Mutating a minibinder against thioredoxin H-type

The target is thioredoxin H-type from Mesangiospermae.

Target sequence: MAEEAQVIACHTVQEWNEKFQKAKDSGKLIVIDFTASWCGPCRVITPYVSELAKKFPHVAFFKVDVDDLKDVAEEYKVEAMPSFVILKEGQEVERIVGARKDELLHKIAVHAPITA

Starting binder sequence: DREIRSLEELERIAREMVDKFLKRFLGSAESEEARRLRRRIYRELRRLFRRLRSISYRTLAWYVSSLVLEFIEEAEERRRQ

The structures and binding effects described here may be plausible, but all are computed rather than measured.

The first mutant changes the starting binder by E70→V and is expected to reduce affinity sharply. Binder E70, on helix 3, rests against target P41, and with valine there the model finds no reliable binding pose. Valine is short, branched and a poor helix former, any of which might unsettle this spot. The starting design remains the template, meaning the best design so far, from which each mutant is made.

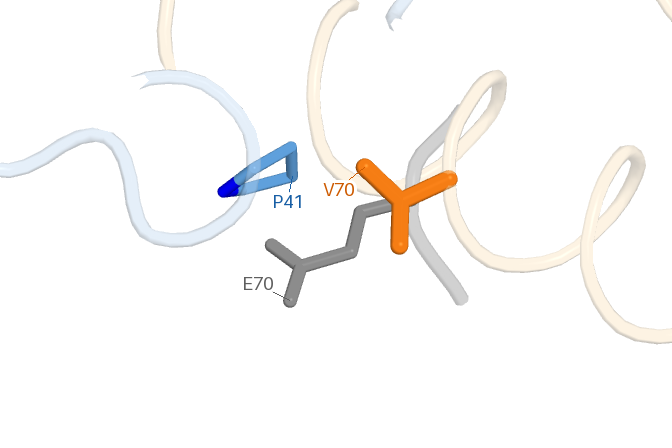
E70→V beside target P41, with the old side chain in gray, the new one in orange and target residues in blue. These views use one predicted model apiece and draw its polar contacts as dashes; a bond that most other predictions lack is treated as absent in the text.

With R58→L + W62→L, expected affinity falls steeply. Both positions are on helix 3. In the template, R58 lies against target K70 and E74 and forms a salt bridge with D71. Binder W62 nestles among target W38, V66, K70, A73, E79 and M81 and hydrogen-bonds to the backbone of V78. Leucine can make neither polar interaction, and the mutant has no convincing pose, though the blame cannot be divided between the mutations.

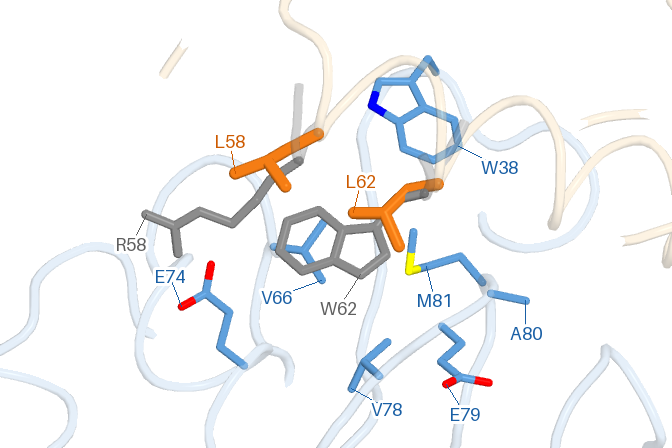
R58→L + W62→L with target W38, V66, E74, V78, E79, A80 and M81.

L69→A, also on helix 3, is expected to reduce affinity greatly. The leucine covers target V97 and G98, whereas the alanine mutant cannot be placed with confidence. Glycine leaves the target's backbone exposed, and a lone methyl group probably cannot reach across to bury it.

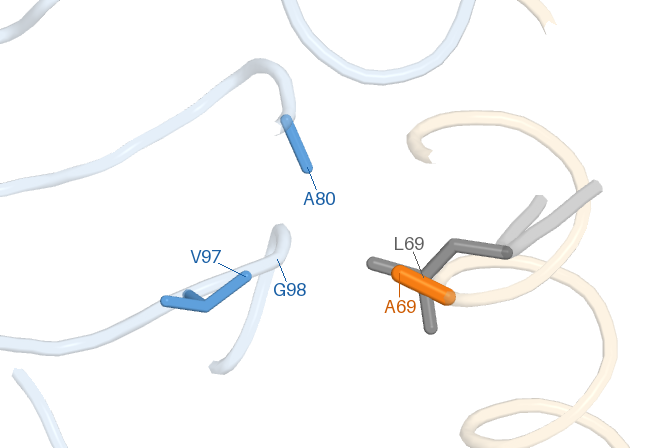
L69→A near target A80, V97 and G98.

F71→V is expected to enhance affinity, and this mutant becomes the template. Neither phenylalanine nor valine at this helix 3 position keeps in contact with the target, so the contacts do not explain the gain.

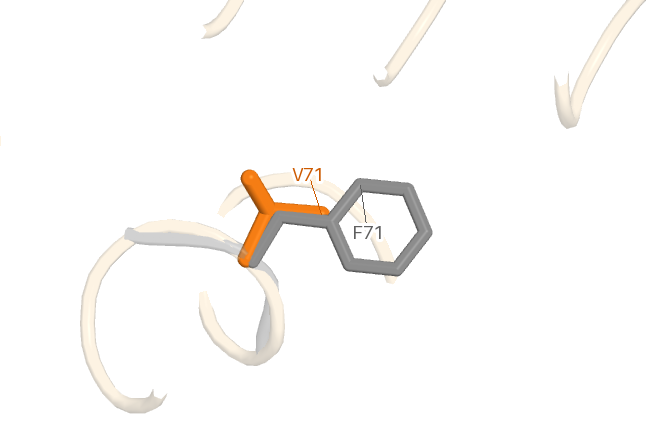
F71→V, with no target residue near enough to be drawn.

On helix 1, R24→K raises expected affinity and is carried forward. Arginine forms a salt bridge with target E79, and lysine keeps that bridge while also settling against the glutamate. Its slimmer tip may allow a closer fit with the same positive charge.

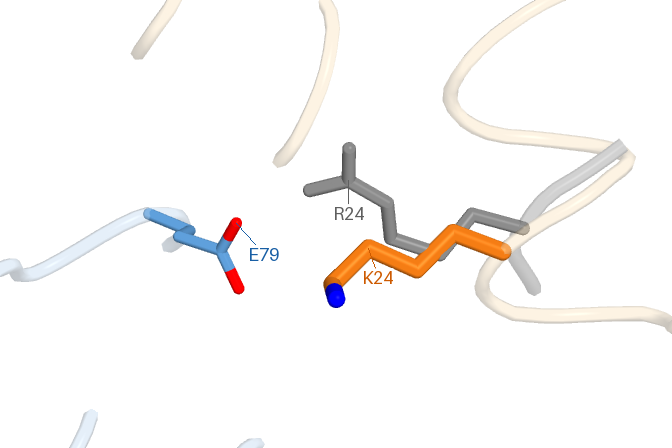
R24→K next to target E79.

W62→L by itself is expected to reduce affinity. Leucine still touches target W38, E79 and M81, but gives up V66, K70, A73 and the hydrogen bond to V78. Binder R58 trades its packing against target E74 for bonds to D67 and the V66 backbone, and binder K24 no longer lies against target E79. A smaller hydrophobic side chain seems to fill only part of the space the tryptophan ring occupies.

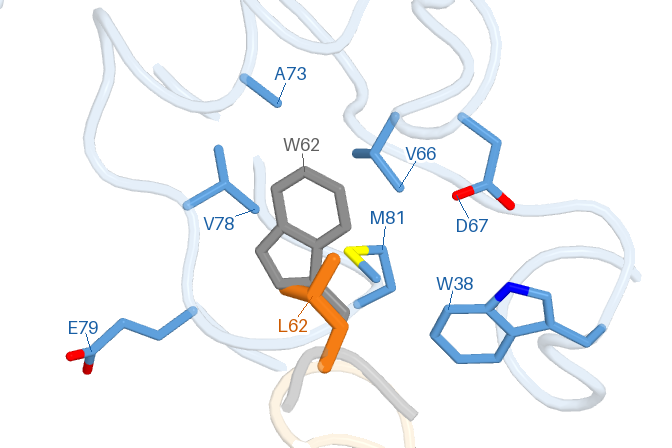
W62→L among target W38, V66, D67, A73, V78, E79 and M81.

For R58→Q + S65→K, the prediction is a large loss of affinity. In the current template, R58 leans on target E74 and pairs with its charge, while S65, on helix 3, hydrogen-bonds to the backbone of target E79 and touches A80. No dependable pose emerges for the mutant. Lysine may be too long for a site so near the target's backbone, but the charge at binder position 58 is removed too, leaving the cause open.

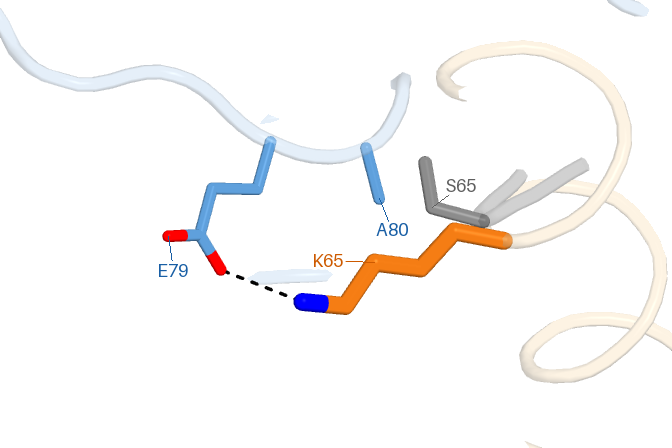
S65→K with target E79 and A80.

R58→Y + L69→I is expected to weaken binding severely. The model cannot settle on a complex, so no new contacts can be described. Tyrosine cannot replace the salt bridge to target E74, and isoleucine, which branches nearer the backbone than leucine, may fit less well over target V97 and G98. Either mutation, or both, could be responsible.

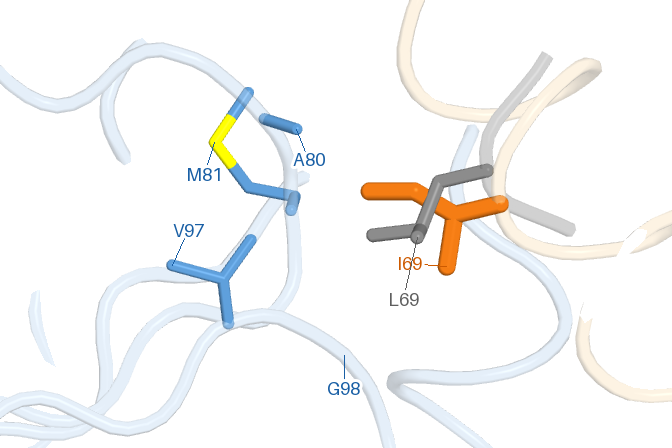
L69→I, laid onto the template's pose, with target A80, M81, V97 and G98.

K23→E + E73→I is expected to enhance affinity, and both mutations join the template. Binder position 23, on helix 1, has no lasting target contact before or after. On helix 3, E73 only grazes the target stretch from V97 to R100, while isoleucine sits against G98 and R100. Nonpolar packing there is a plausible source of the gain, although the charge reversal at position 23 may also contribute.

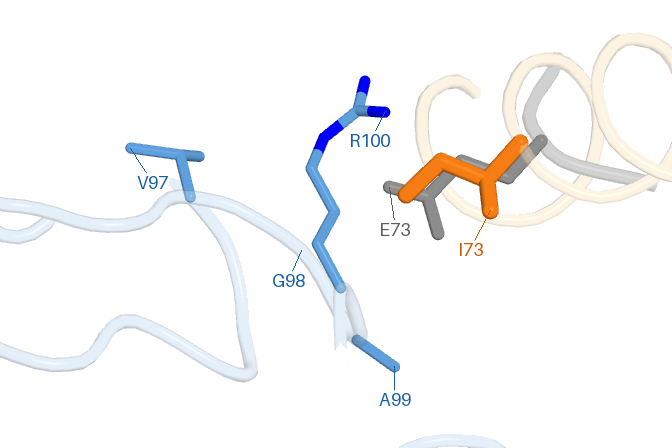
E73→I alongside target V97, G98, A99 and R100.

A61→R leaves expected affinity about the same and is not kept. This helix 3 alanine just brushes target E79. An arginine might in principle pair with that glutamate, but it makes no stable contact with the target.

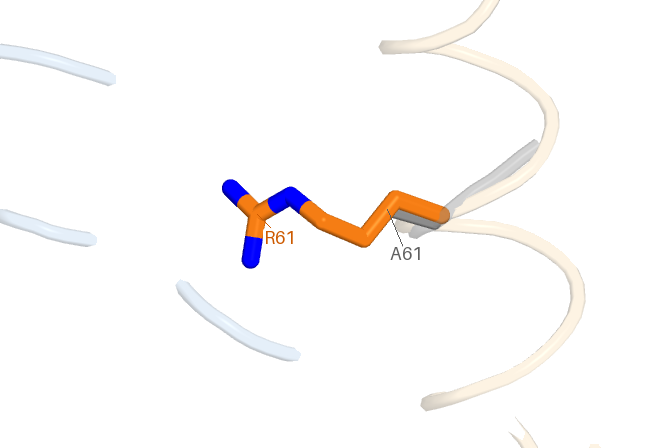
A61→R, with no target residue close enough to show.

S65→D is expected to reduce affinity substantially. Aspartate still touches target A80 but loses the hydrogen bond to the E79 backbone. Binder K24 also lets go of target E79, and binder R58 stops packing against target E74, although binder T59 gains a hydrogen bond to target D67. Together with the earlier lysine mutant, this suggests that the site suits a small, neutral hydroxyl better than a larger charged group.

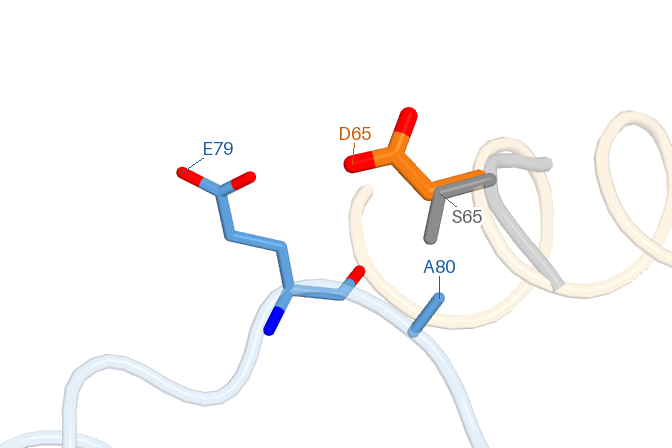
S65→D beside target E79 and A80.

E76→A lowers predicted affinity. This helix 3 glutamate forms a salt bridge with target R100, and alanine has no sustained contact in its place. The missing charge pair is the likely cost.

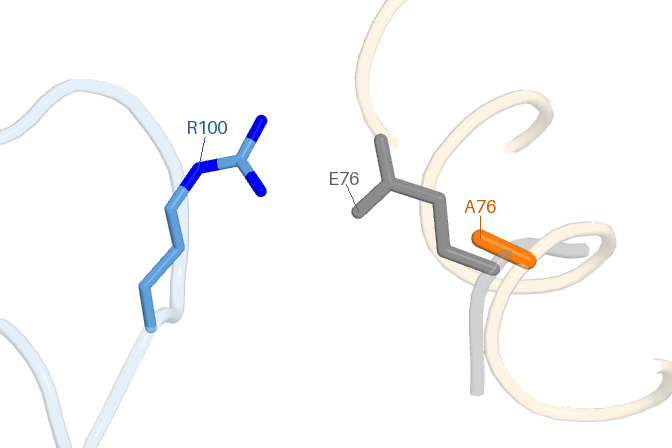
E76→A with target R100.

E70→K is expected to make little difference to affinity, so the template keeps its glutamate. Lysine rests against target P41 as glutamate does. Since either charge serves where valine did not, a long, helix-friendly side chain appears to matter more than the sign of its charge.

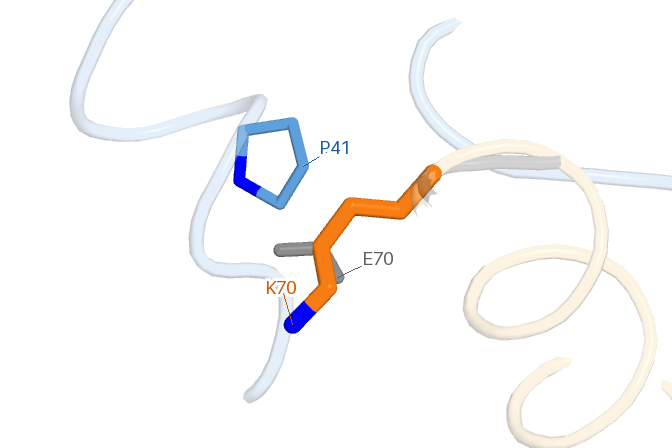
E70→K next to target P41.

S66→E brings a steep drop in expected affinity. On helix 3, the serine tucks against target W38 and M81 and hydrogen-bonds to the M81 backbone. The glutamate mutant yields no trustworthy pose, probably because this snug site has little room for a longer, charged side chain.

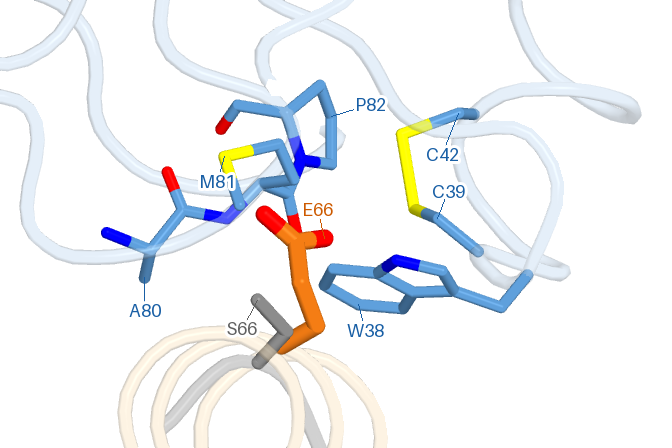
S66→E, laid onto the template's pose, with target W38, C39, C42, A80, M81 and P82.

W62→K + I73→E is expected to reduce affinity drastically. Lysine replaces the broad ring that reaches from target W38 to the V78 backbone, and glutamate replaces the isoleucine lying on target G98 and R100. The mutant has no well-defined pose. Earlier templates docked with glutamate at position 73, so suspicion falls mainly on the lysine, though it is not tested alone.

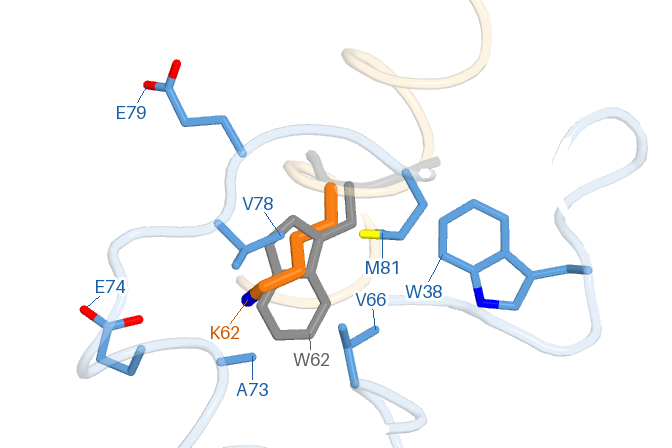
W62→K among target W38, V66, A73, E74, V78, E79 and M81.

With K20→E + R58→Q, expected affinity is essentially unchanged, and the template stays. Binder K20, on helix 1, only skims target E79, and glutamate makes no regular contact. Binder R58 lies along target K70 and E74 and bridges to the latter, whereas glutamine hardly reaches E74. Unless the mutations offset each other, that salt bridge seems dispensable, which points toward S65→K as the main problem in the earlier pairing.

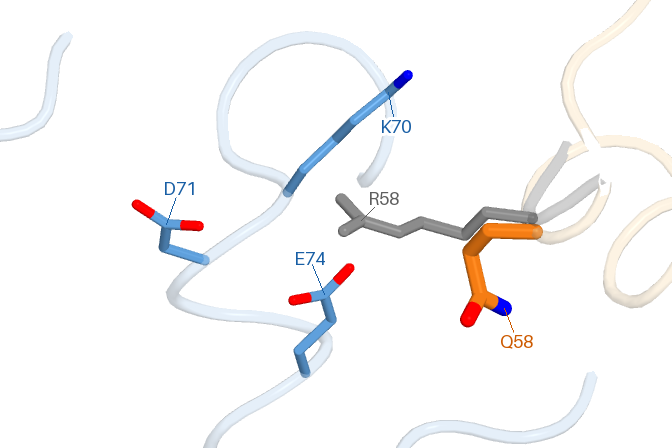
R58→Q near target K70, D71 and E74.

W62→M is expected to cut affinity by a wide margin. Methionine touches target W38, V66, V78 and M81, but loses K70, A73, E79 and the backbone hydrogen bond. Binder R58 leaves target E74 for V66 and D67, and binder K24 loses its packing against target E79. As with leucine, hydrophobicity alone apparently cannot stand in for a large, flat ring with a hydrogen-bond donor.

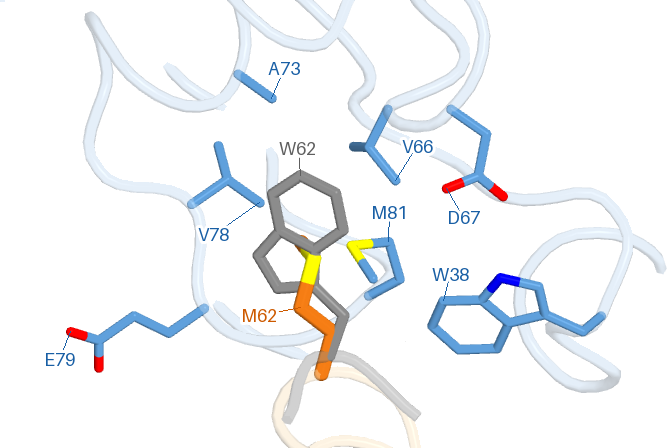
W62→M with target W38, V66, D67, A73, V78, E79 and M81.

S66→A is expected to reduce affinity heavily. Alanine touches target W38 and C39 but loses both the packing and the hydrogen bond with M81, and the binder shifts. Its F21, F25 and W62 now meet target A80, V97 and V78 respectively, while its K24 parts from target E79 and its R58 from target K70. Because the mutation removes only a hydroxyl, that group's hydrogen bond likely helps hold the helix in position.

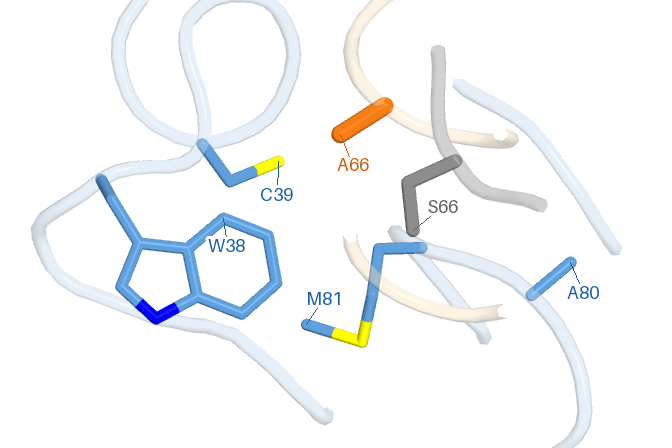
S66→A beside target W38, C39, A80 and M81.

The best design overall carries K23→E + R24→K + F71→V + E73→I, a combination expected to enhance affinity greatly over the starting binder.

Final binder sequence: DREIRSLEELERIAREMVDKFLEKFLGSAESEEARRLRRRIYRELRRLFRRLRSISYRTLAWYVSSLVLEVIIEAEERRRQ

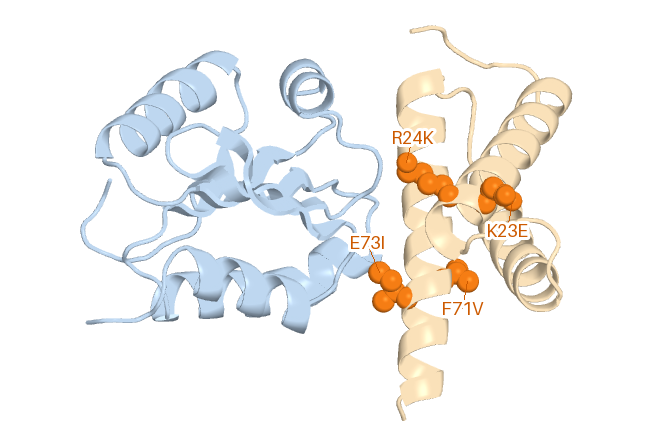
The final complex, with the target in pale blue, the binder in pale orange and side chains that differ from the start as orange spheres.

Against this target, the predictions favor a helix that hydrogen-bonds to the backbone of the loop from V78 to M81. On the binder, that means tryptophan at position 62 and small, neutral serines at 65 and 66. Leucine at 69 covers target V97 and G98, and isoleucine at 73 extends the packing to target R100, though its benefit is seen only together with K23→E. Binder F25 and Y63 touch target A80 and W38 respectively but are untested, and valine at 71 is favored for reasons the contacts do not reveal.

Around this core, the predictions prefer lysine at binder position 24 facing target E79, and glutamate at 76 facing target R100. Position 70 accepts a long side chain of either charge, and the charge at 58 appears optional. They disfavor replacing the tryptophan, shortening position 69 to alanine, placing valine at 70, putting a charge in place of either serine, and removing the hydroxyl at 66.